A phenylalanine on a target helix sat at the centre of the binding site, between a glycine-containing turn and a patch bearing arginine and tyrosine. The target was a RelE/ParE family toxin of a type II toxin-antitoxin system from Hyphomicrobiales. Binding was never measured; all structures and outcomes here were computed predictions.

Target sequence: MKRRSIIYAPAAGDDLDWIYDTIAQAGTPAIASGFEQSIRAFCEGLEYGAERGTLHSELRQGLRTIGFARRVTVAFTVEDRRVVILRIFYGGRDWEADFG

Starting binder: HRNGPETPEDEEFLEIIAKLKVIAEKVAAAGDLSDAEYKELMDKIEEYERRWENGEEPDLVAWRDFDGAAEFFLARVEEEQRRRQQ

This is the structural model for those sequences.
């Protein structure tokens, strides 16, 4: 099984910051931190078997999305030696508009 | 002052509150919340429950987001526990 490094694009980092702030404000910092760690753990799991999710080449060459926890969509690309996490969407946002 | 849920929104809020109390207990028992973090979470839940009892309408968008985040956190904690059992 091919192992790949996980790379977060700047926009994905901004998405994680926004998600943390949103959950910390609505709830508590501890739950926000736990949720962020869970998102990162899911993304790190793409280290093996990264060719998952749905391919959306009509929107952008090599673009994949995968949903988890009902409310999260991860947008990513798979390269030979790495997976690039492009965006992380939460709360049912229309992620297609950001790639259209 | 309320004697119980009066609307579908009230029912949803109280269901979220009940779920969050259970989640807080489970994550704390797994060691993924300190005593102080657990207290902060429970204090917030109880404060908003009191506000609802006193007639305040809950911000369900915020509470749904919080509930979803908490459920996902718990799912990761439980998955880690299952992996340790092999």
């Amino acid at each position: 099984m091919k192992r790949r490094s996980i790379i977060y694009a700047p926009a994905a980092g901004d998405d994680l910051d926004w998600i943390y702030d949103t959950i910390a404000q609505a709830g508590t910092p501890a739950i926000a931190s736990g949720f962020e760690q869970s998102i990162r753990a899911f993304c790190e799991g793409l280290e093996y078997g990264a060719e998952r999710g749905t391919l959306h080449s009509e929107l952008r060459q090599g673009l994949r999305t995968i949903g988890f926890a009902r409310r999260v969509t991860v947008a990513f690309t798979v390269e030979d030696r790495r997976v690039v996490i492009l965006r992380i969407f939460y709360g049912g946002r229309d992620w297609e508009a950001d790639f259209g | 002052h309320r004697n119980g849920p009066e609307t579908p929104e009230d029912e949803e809020f109280l269901e979220i509150i009940a779920k969050l109390k259970v989640i807080a207990e489970k994550v704390a028992a797994a060691g993924d919340l300190s005593d102080a973090e657990y207290k902060e979470l429970m204090d917030k839940i109880e404060e908003y429950e009191r506000r609802w009892e006193n007639g305040e309408e809950p911000d369900l968008v915020a509470w749904r987001d919080f509930d979803g985040a908490a459920e996902f956190f718990l799912a990761r904690v439980e998955e880690e526990q299952r992996r340790r059992q092999q």

Each round mutated the baseline, the best binder up to that point, and mutations were carried forward only where stated.

## Round 1: p.Phe66Ser and p.Phe72Tyr

On binder helix 3, Phe66 had rested against target Ala26, Gly27 and Ile31, and Phe72 against target Phe35, Ser38, Ile39, Phe68 and Ala69. Together, p.Phe66Ser and p.Phe72Tyr were predicted to impair binding severely. No reliable pose emerged, so lost hydrophobic packing and a buried hydroxyl were both possible causes.

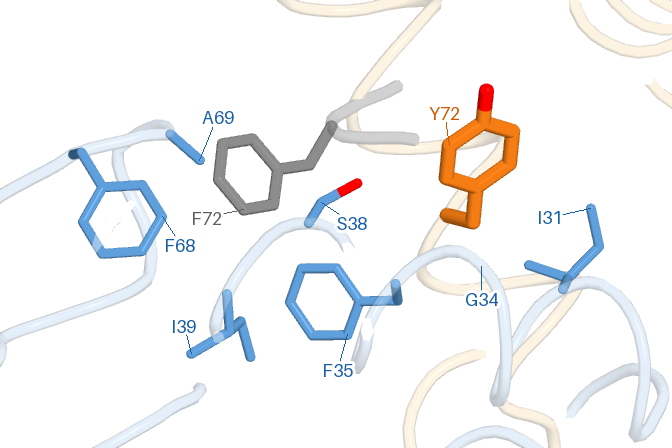
Mutation p.Phe72Tyr laid onto the baseline pose (old side chain gray, new orange), with target residues including Phe35, Ser38 and Phe68 in blue. Throughout, dashed lines are the polar contacts of just the one model drawn; the text goes by what most predictions agree on, which may be fewer bonds.

## Round 2: p.Phe73Tyr and p.Arg76Lys

Further along helix 3, Phe73 had covered target Ile31 and Gly34, while Arg76 hydrogen-bonded to target Ser38. With p.Phe73Tyr and p.Arg76Lys, predicted binding was reduced. The binder could not be placed confidently, and neither conservative change could be blamed alone.

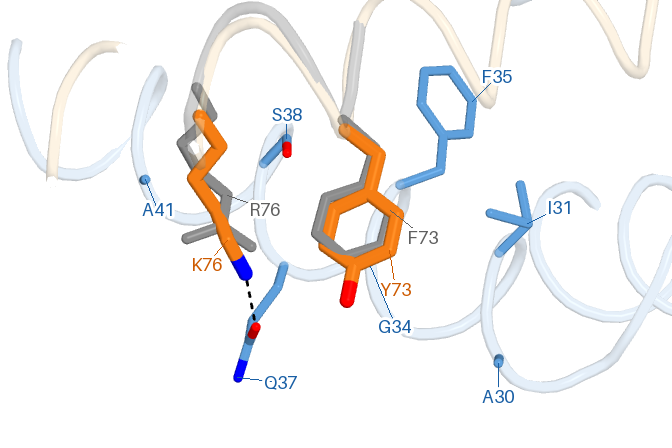
Mutations p.Phe73Tyr and p.Arg76Lys beside target Ile31, Gly34 and Ser38.

## Round 3: p.Phe66Trp

The mutation p.Phe66Trp enlarged the ring lying on target Ala26, Gly27 and Ile31. It was predicted to impair binding. The pose was uncertain, but an indole may have been too bulky so close to the target backbone.

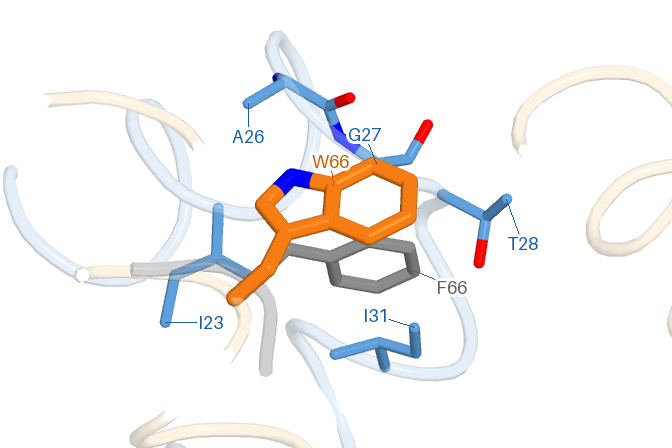
Mutation p.Phe66Trp with target Ala26, Gly27 and Ile31.

## Round 4: p.Glu37Gln and p.Glu40Leu

On binder helix 2, p.Glu37Gln and p.Glu40Leu replaced acidic residues that had touched target Ala30 and Thr28, respectively. Predicted binding was reduced, with no dependable pose. Neither glutamate had formed a salt bridge with the target, so the contacts offered little explanation.

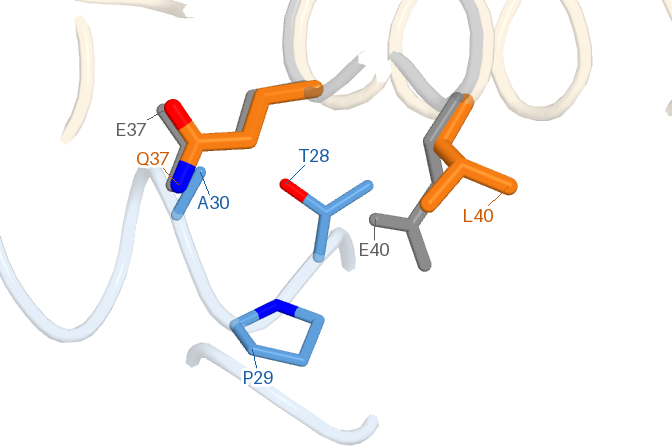
Mutations p.Glu37Gln and p.Glu40Leu near target Thr28, Pro29 and Ala30.

## Round 5: p.Phe72His

A smaller, more polar ring replaced the one nestled among target Phe35, Ser38, Ile39, Phe68 and Ala69. Predicted binding was essentially unchanged by p.Phe72His, and the baseline stayed. His72 touched only target Phe35 and Ala69, while hydrogen bonds rearranged elsewhere, suggesting that the phenylalanine's broad packing was dispensable.

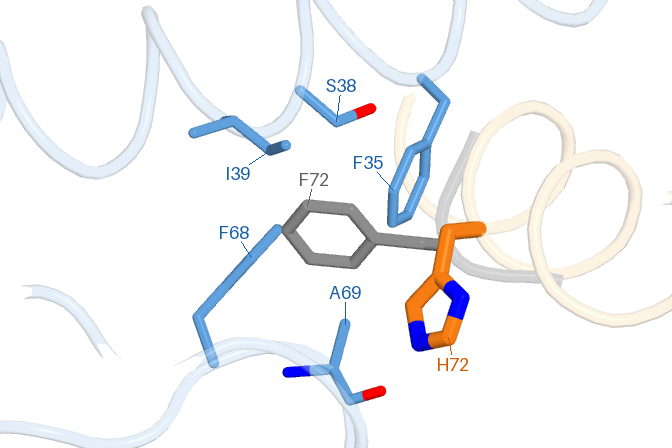
Mutation p.Phe72His among target Phe35, Phe68 and Ala69.

## Round 6: p.Asp65Phe and p.Ala69Tyr

On helix 3, Asp65 had formed a salt bridge with target Arg71 and a backbone hydrogen bond to target Tyr90; binder Ala69 had fitted against target Ile23 and Phe35. Combining p.Asp65Phe with p.Ala69Tyr sharply reduced predicted binding. No trustworthy pose remained, plausibly because a charge pair was lost, a tight space was overfilled, or both.

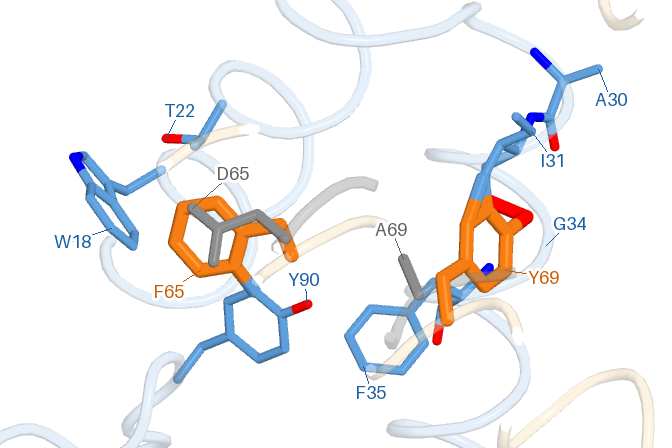
Mutations p.Asp65Phe and p.Ala69Tyr with target Ile31, Phe35 and Tyr90.

## Round 7: p.Leu41Thr

Leu41 on helix 2 had leaned on target Thr28 and Ile31. The mutation p.Leu41Thr was predicted to improve binding and entered the baseline. Thr41 hydrogen-bonded to target Thr28, so a polar partner for that loop residue probably outweighed the lost packing.

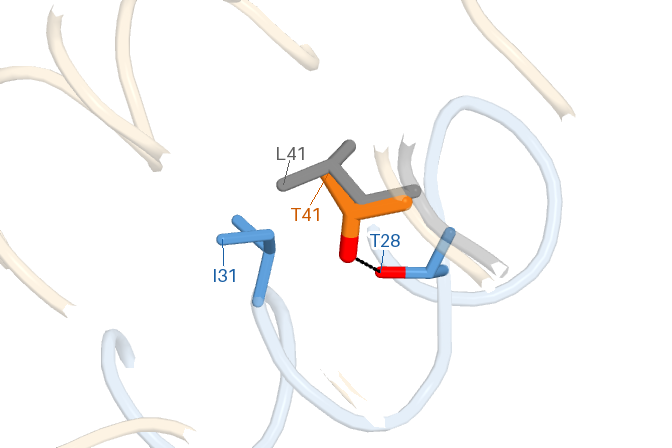
Mutation p.Leu41Thr beside target Thr28 and Ile31.

## Round 8: p.Glu40Tyr and p.Ala70Phe

Binder Glu40 had contacted target Thr28, and Ala70 on helix 3 had just grazed target Ile31. Predicted binding was greatly reduced by p.Glu40Tyr with p.Ala70Phe. Without a reliable pose, crowding by either new ring remained conjecture.

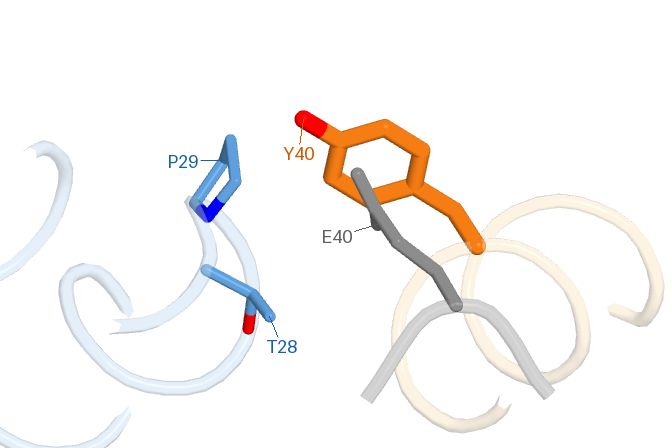
Mutation p.Glu40Tyr near target Thr28 and Pro29.

## Round 9: p.Phe73Trp

The ring covering target Ile31 and Gly34 grew larger through p.Phe73Trp. This was predicted to impair binding. The pose shifted, Trp73 only brushed target Ala30, and binder Thr41 lost its hydrogen bond. The shallow surface over the glycine apparently suited phenylalanine better.

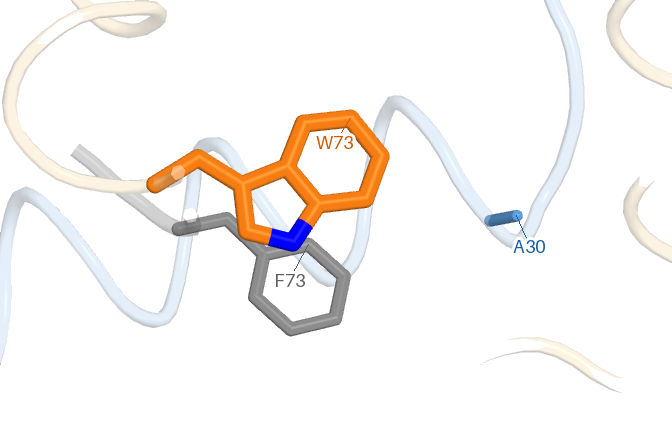
Mutation p.Phe73Trp with target Ala30, the old binder laid onto the new pose.

## Round 10: p.Phe66Leu and p.Phe72Thr

The mutations p.Phe66Leu and p.Phe72Thr removed two rings, one from target Ala26, Gly27 and Ile31 and one from the patch around target Phe35 and Phe68. Predicted binding was greatly improved, and both were carried forward.

Leu66 lay against target Thr28 and Ile31. Thr72 retained target Phe35, Phe68 and Ala69 and made a backbone hydrogen bond to target Ser38. Binder Thr41 and Ala70 gained packing against target Ile31, although Thr41 lost its hydrogen bond. Smaller side chains may have let the helix settle closer, but neither mutation was tested alone.

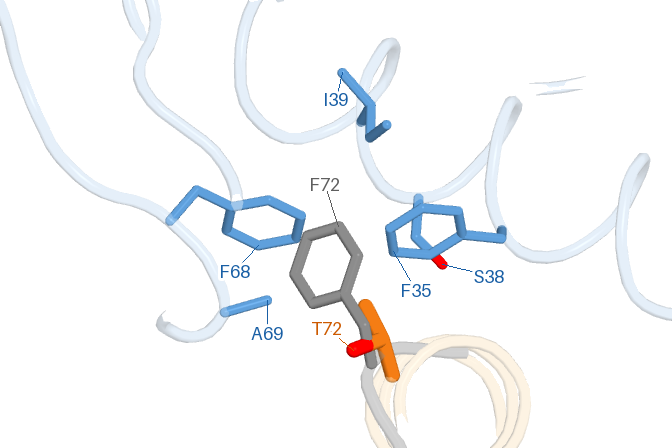
Mutation p.Phe72Thr among target Phe35, Ser38, Phe68 and Ala69.

## Round 11: p.Glu40Leu and p.Thr41Asp

In this baseline, Glu40 skimmed target Pro29 and Thr41 touched target Ile31. The pair p.Glu40Leu and p.Thr41Asp was predicted to impair binding strongly. Leu40 remained peripheral, while Asp41 met target Thr28 and Ala30, hydrogen-bonding to the latter's backbone. Partly burying a carboxylate may have cost more than that bond returned, though Leu40 could also have contributed.

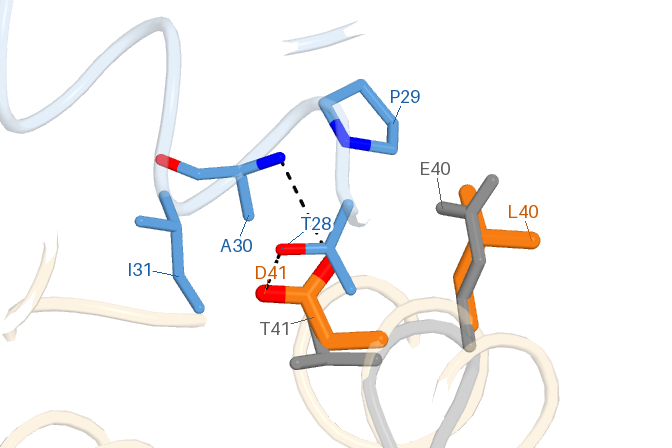
Mutations p.Glu40Leu and p.Thr41Asp along target Thr28 to Ile31.

## Round 12: p.Tyr48Arg

Tyr48 on helix 2 had made only glancing contact with target Ala26. With p.Tyr48Arg, predicted binding was reduced. Arg48 found no lasting target partner and binder Thr41 slipped off target Ile31, hinting that the tyrosine helped position the helix.

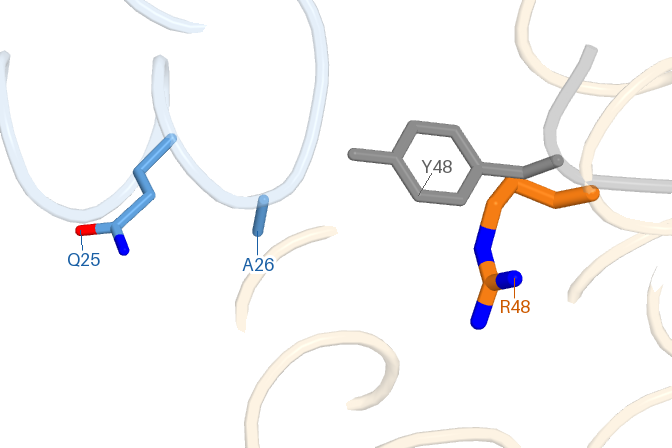
Mutation p.Tyr48Arg near target Gln25 and Ala26.

## Round 13: p.Thr72Ile and p.Arg76Phe

Binder Thr72 had occupied the patch around target Phe35, and Arg76 had hydrogen-bonded to target Ser38 and the Gly34 backbone. Introducing p.Thr72Ile and p.Arg76Phe greatly reduced predicted binding. Both new residues still packed, additionally reaching target Arg71 and Ala41, respectively, but neither hydrogen-bonded, and binder Asp65 lost its salt bridge. Hydrophobic contact apparently could not replace these polar links.

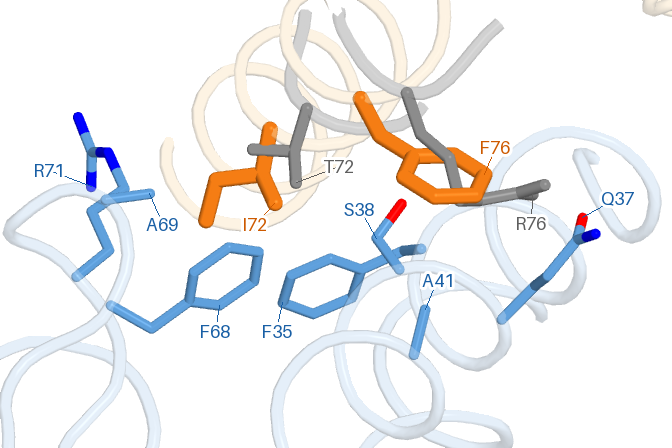
Mutations p.Thr72Ile and p.Arg76Phe with target Phe35, Ser38, Ala41 and Arg71.

## Round 14: p.Thr41Trp and p.Lys44Tyr

On helix 2, p.Thr41Trp and p.Lys44Tyr replaced residues resting on target Ile31 and Gly27, respectively. Predicted binding was about the same, and neither was kept. Trp41 still touched target Ile31; Tyr44 covered target Gly27 and Thr28 and hydrogen-bonded to the Ala26 backbone. Binder Ala70 and Phe73 lost their packing on target Ile31, perhaps cancelling those gains.

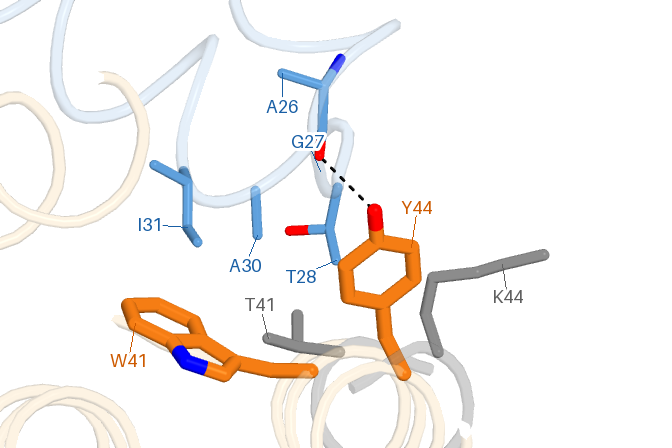
Mutations p.Thr41Trp and p.Lys44Tyr beside target Ala26, Gly27, Thr28 and Ile31.

## Round 15: p.Lys44Asn and p.Ala70Tyr

Binder Lys44 had lain across target Gly27, and Ala70 against target Ile31. Together, p.Lys44Asn and p.Ala70Tyr were predicted to impair binding severely. The pose was unresolved. As in round 8, a ring at position 70 may have crowded the interface, although neither round isolated it.

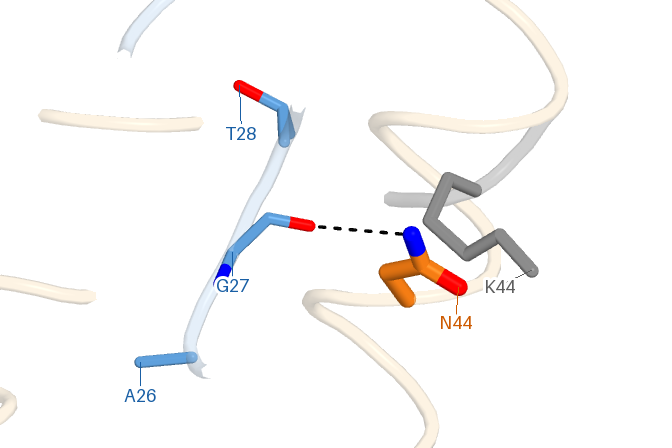
Mutation p.Lys44Asn with target Ala26, Gly27 and Thr28.

## Round 16: p.Tyr48Trp and p.Ala69Met

Binder Tyr48 had grazed target Ala26, while binder Ala69 faced target Ile23 and Phe35. Predicted binding was much reduced by p.Tyr48Trp with p.Ala69Met. Trp48 stayed marginal, Met69 added target Tyr90 to its partners, and binder Glu37 left target Ala30. These modest changes did not explain so large a loss.

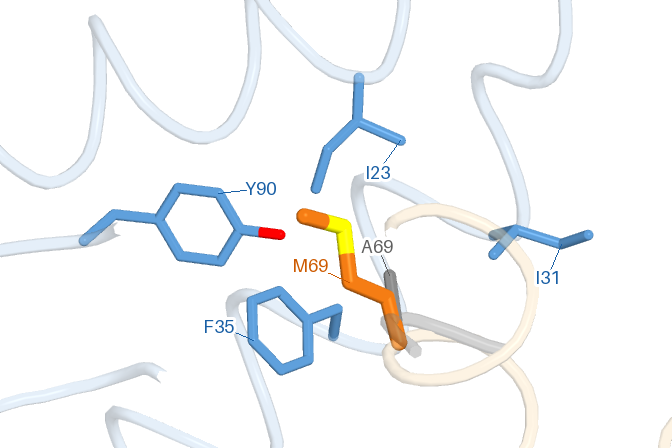
Mutation p.Ala69Met among target Ile23, Phe35 and Tyr90.

## Round 17: p.Val27Leu and p.Trp63Val

Neither Val27 on binder helix 1 nor Trp63 on helix 3 had touched the target consistently. The pair p.Val27Leu and p.Trp63Val was predicted to improve binding and was kept. Leu27 merely brushed target Ile31, and Val63 made no persistent contact. Elsewhere, binder Tyr48 gained a hydrogen bond to the target Ala26 backbone, Glu40 regained target Thr28, Leu66 exchanged target Thr28 for Ala26, and Ala70 left target Ile31. The benefit was probably indirect, perhaps through repacking of the binder's helices.

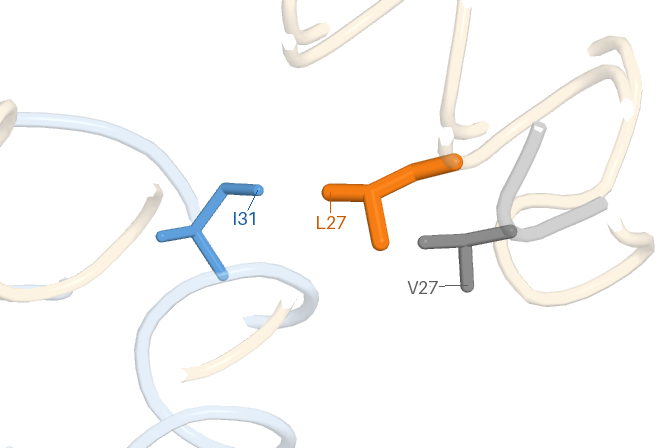
Mutation p.Val27Leu near target Ile31.

## What the predictions favored

The best design carried p.Val27Leu, p.Leu41Thr, p.Trp63Val, p.Phe66Leu and p.Phe72Thr. Its interface was confidently modelled, and predicted binding was greatly improved over the start.

Final binder: HRNGPETPEDEEFLEIIAKLKVIAEKLAAAGDLSDAEYKETMDKIEEYERRWENGEEPDLVAVRDLDGAAETFLARVEEEQRRRQQ

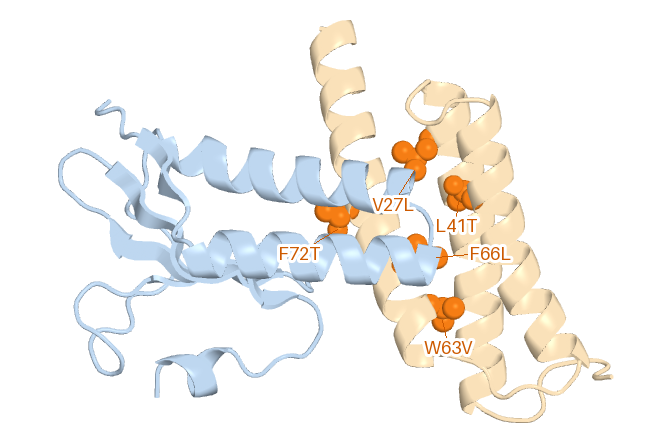
The final complex, with the target pale blue, the binder pale orange and side chains differing from the start as orange spheres.

Binder helix 3 carried most of the interface. The predictions favored compact side chains around target Ile31 and Phe35: leucine at binder position 66, alanine at 69 and 70, and threonine at 72, with phenylalanine at 73 over target Gly34. Charged residues flanked this core, binder Asp65 engaging target Arg71 and Tyr90, and binder Arg76 hydrogen-bonding to target Gly34, Gln37 and Ser38.

On helix 2, they favored hydrogen-bonding partners for the target's turn, Thr41 for target Thr28 and Tyr48 for the target Ala26 backbone, with binder Glu37, Glu40 and Lys44 retained. Away from the main contacts, binder Leu27 and Val63 were favored as a pair.

The clearest things to avoid in the binder were tryptophan at 66 or 73 and arginine at 48. On the evidence of paired mutations only, the predictions also disfavored bulk at 69 or 70, aspartate at 41, and hydrophobic replacements at 40, 65 or 76.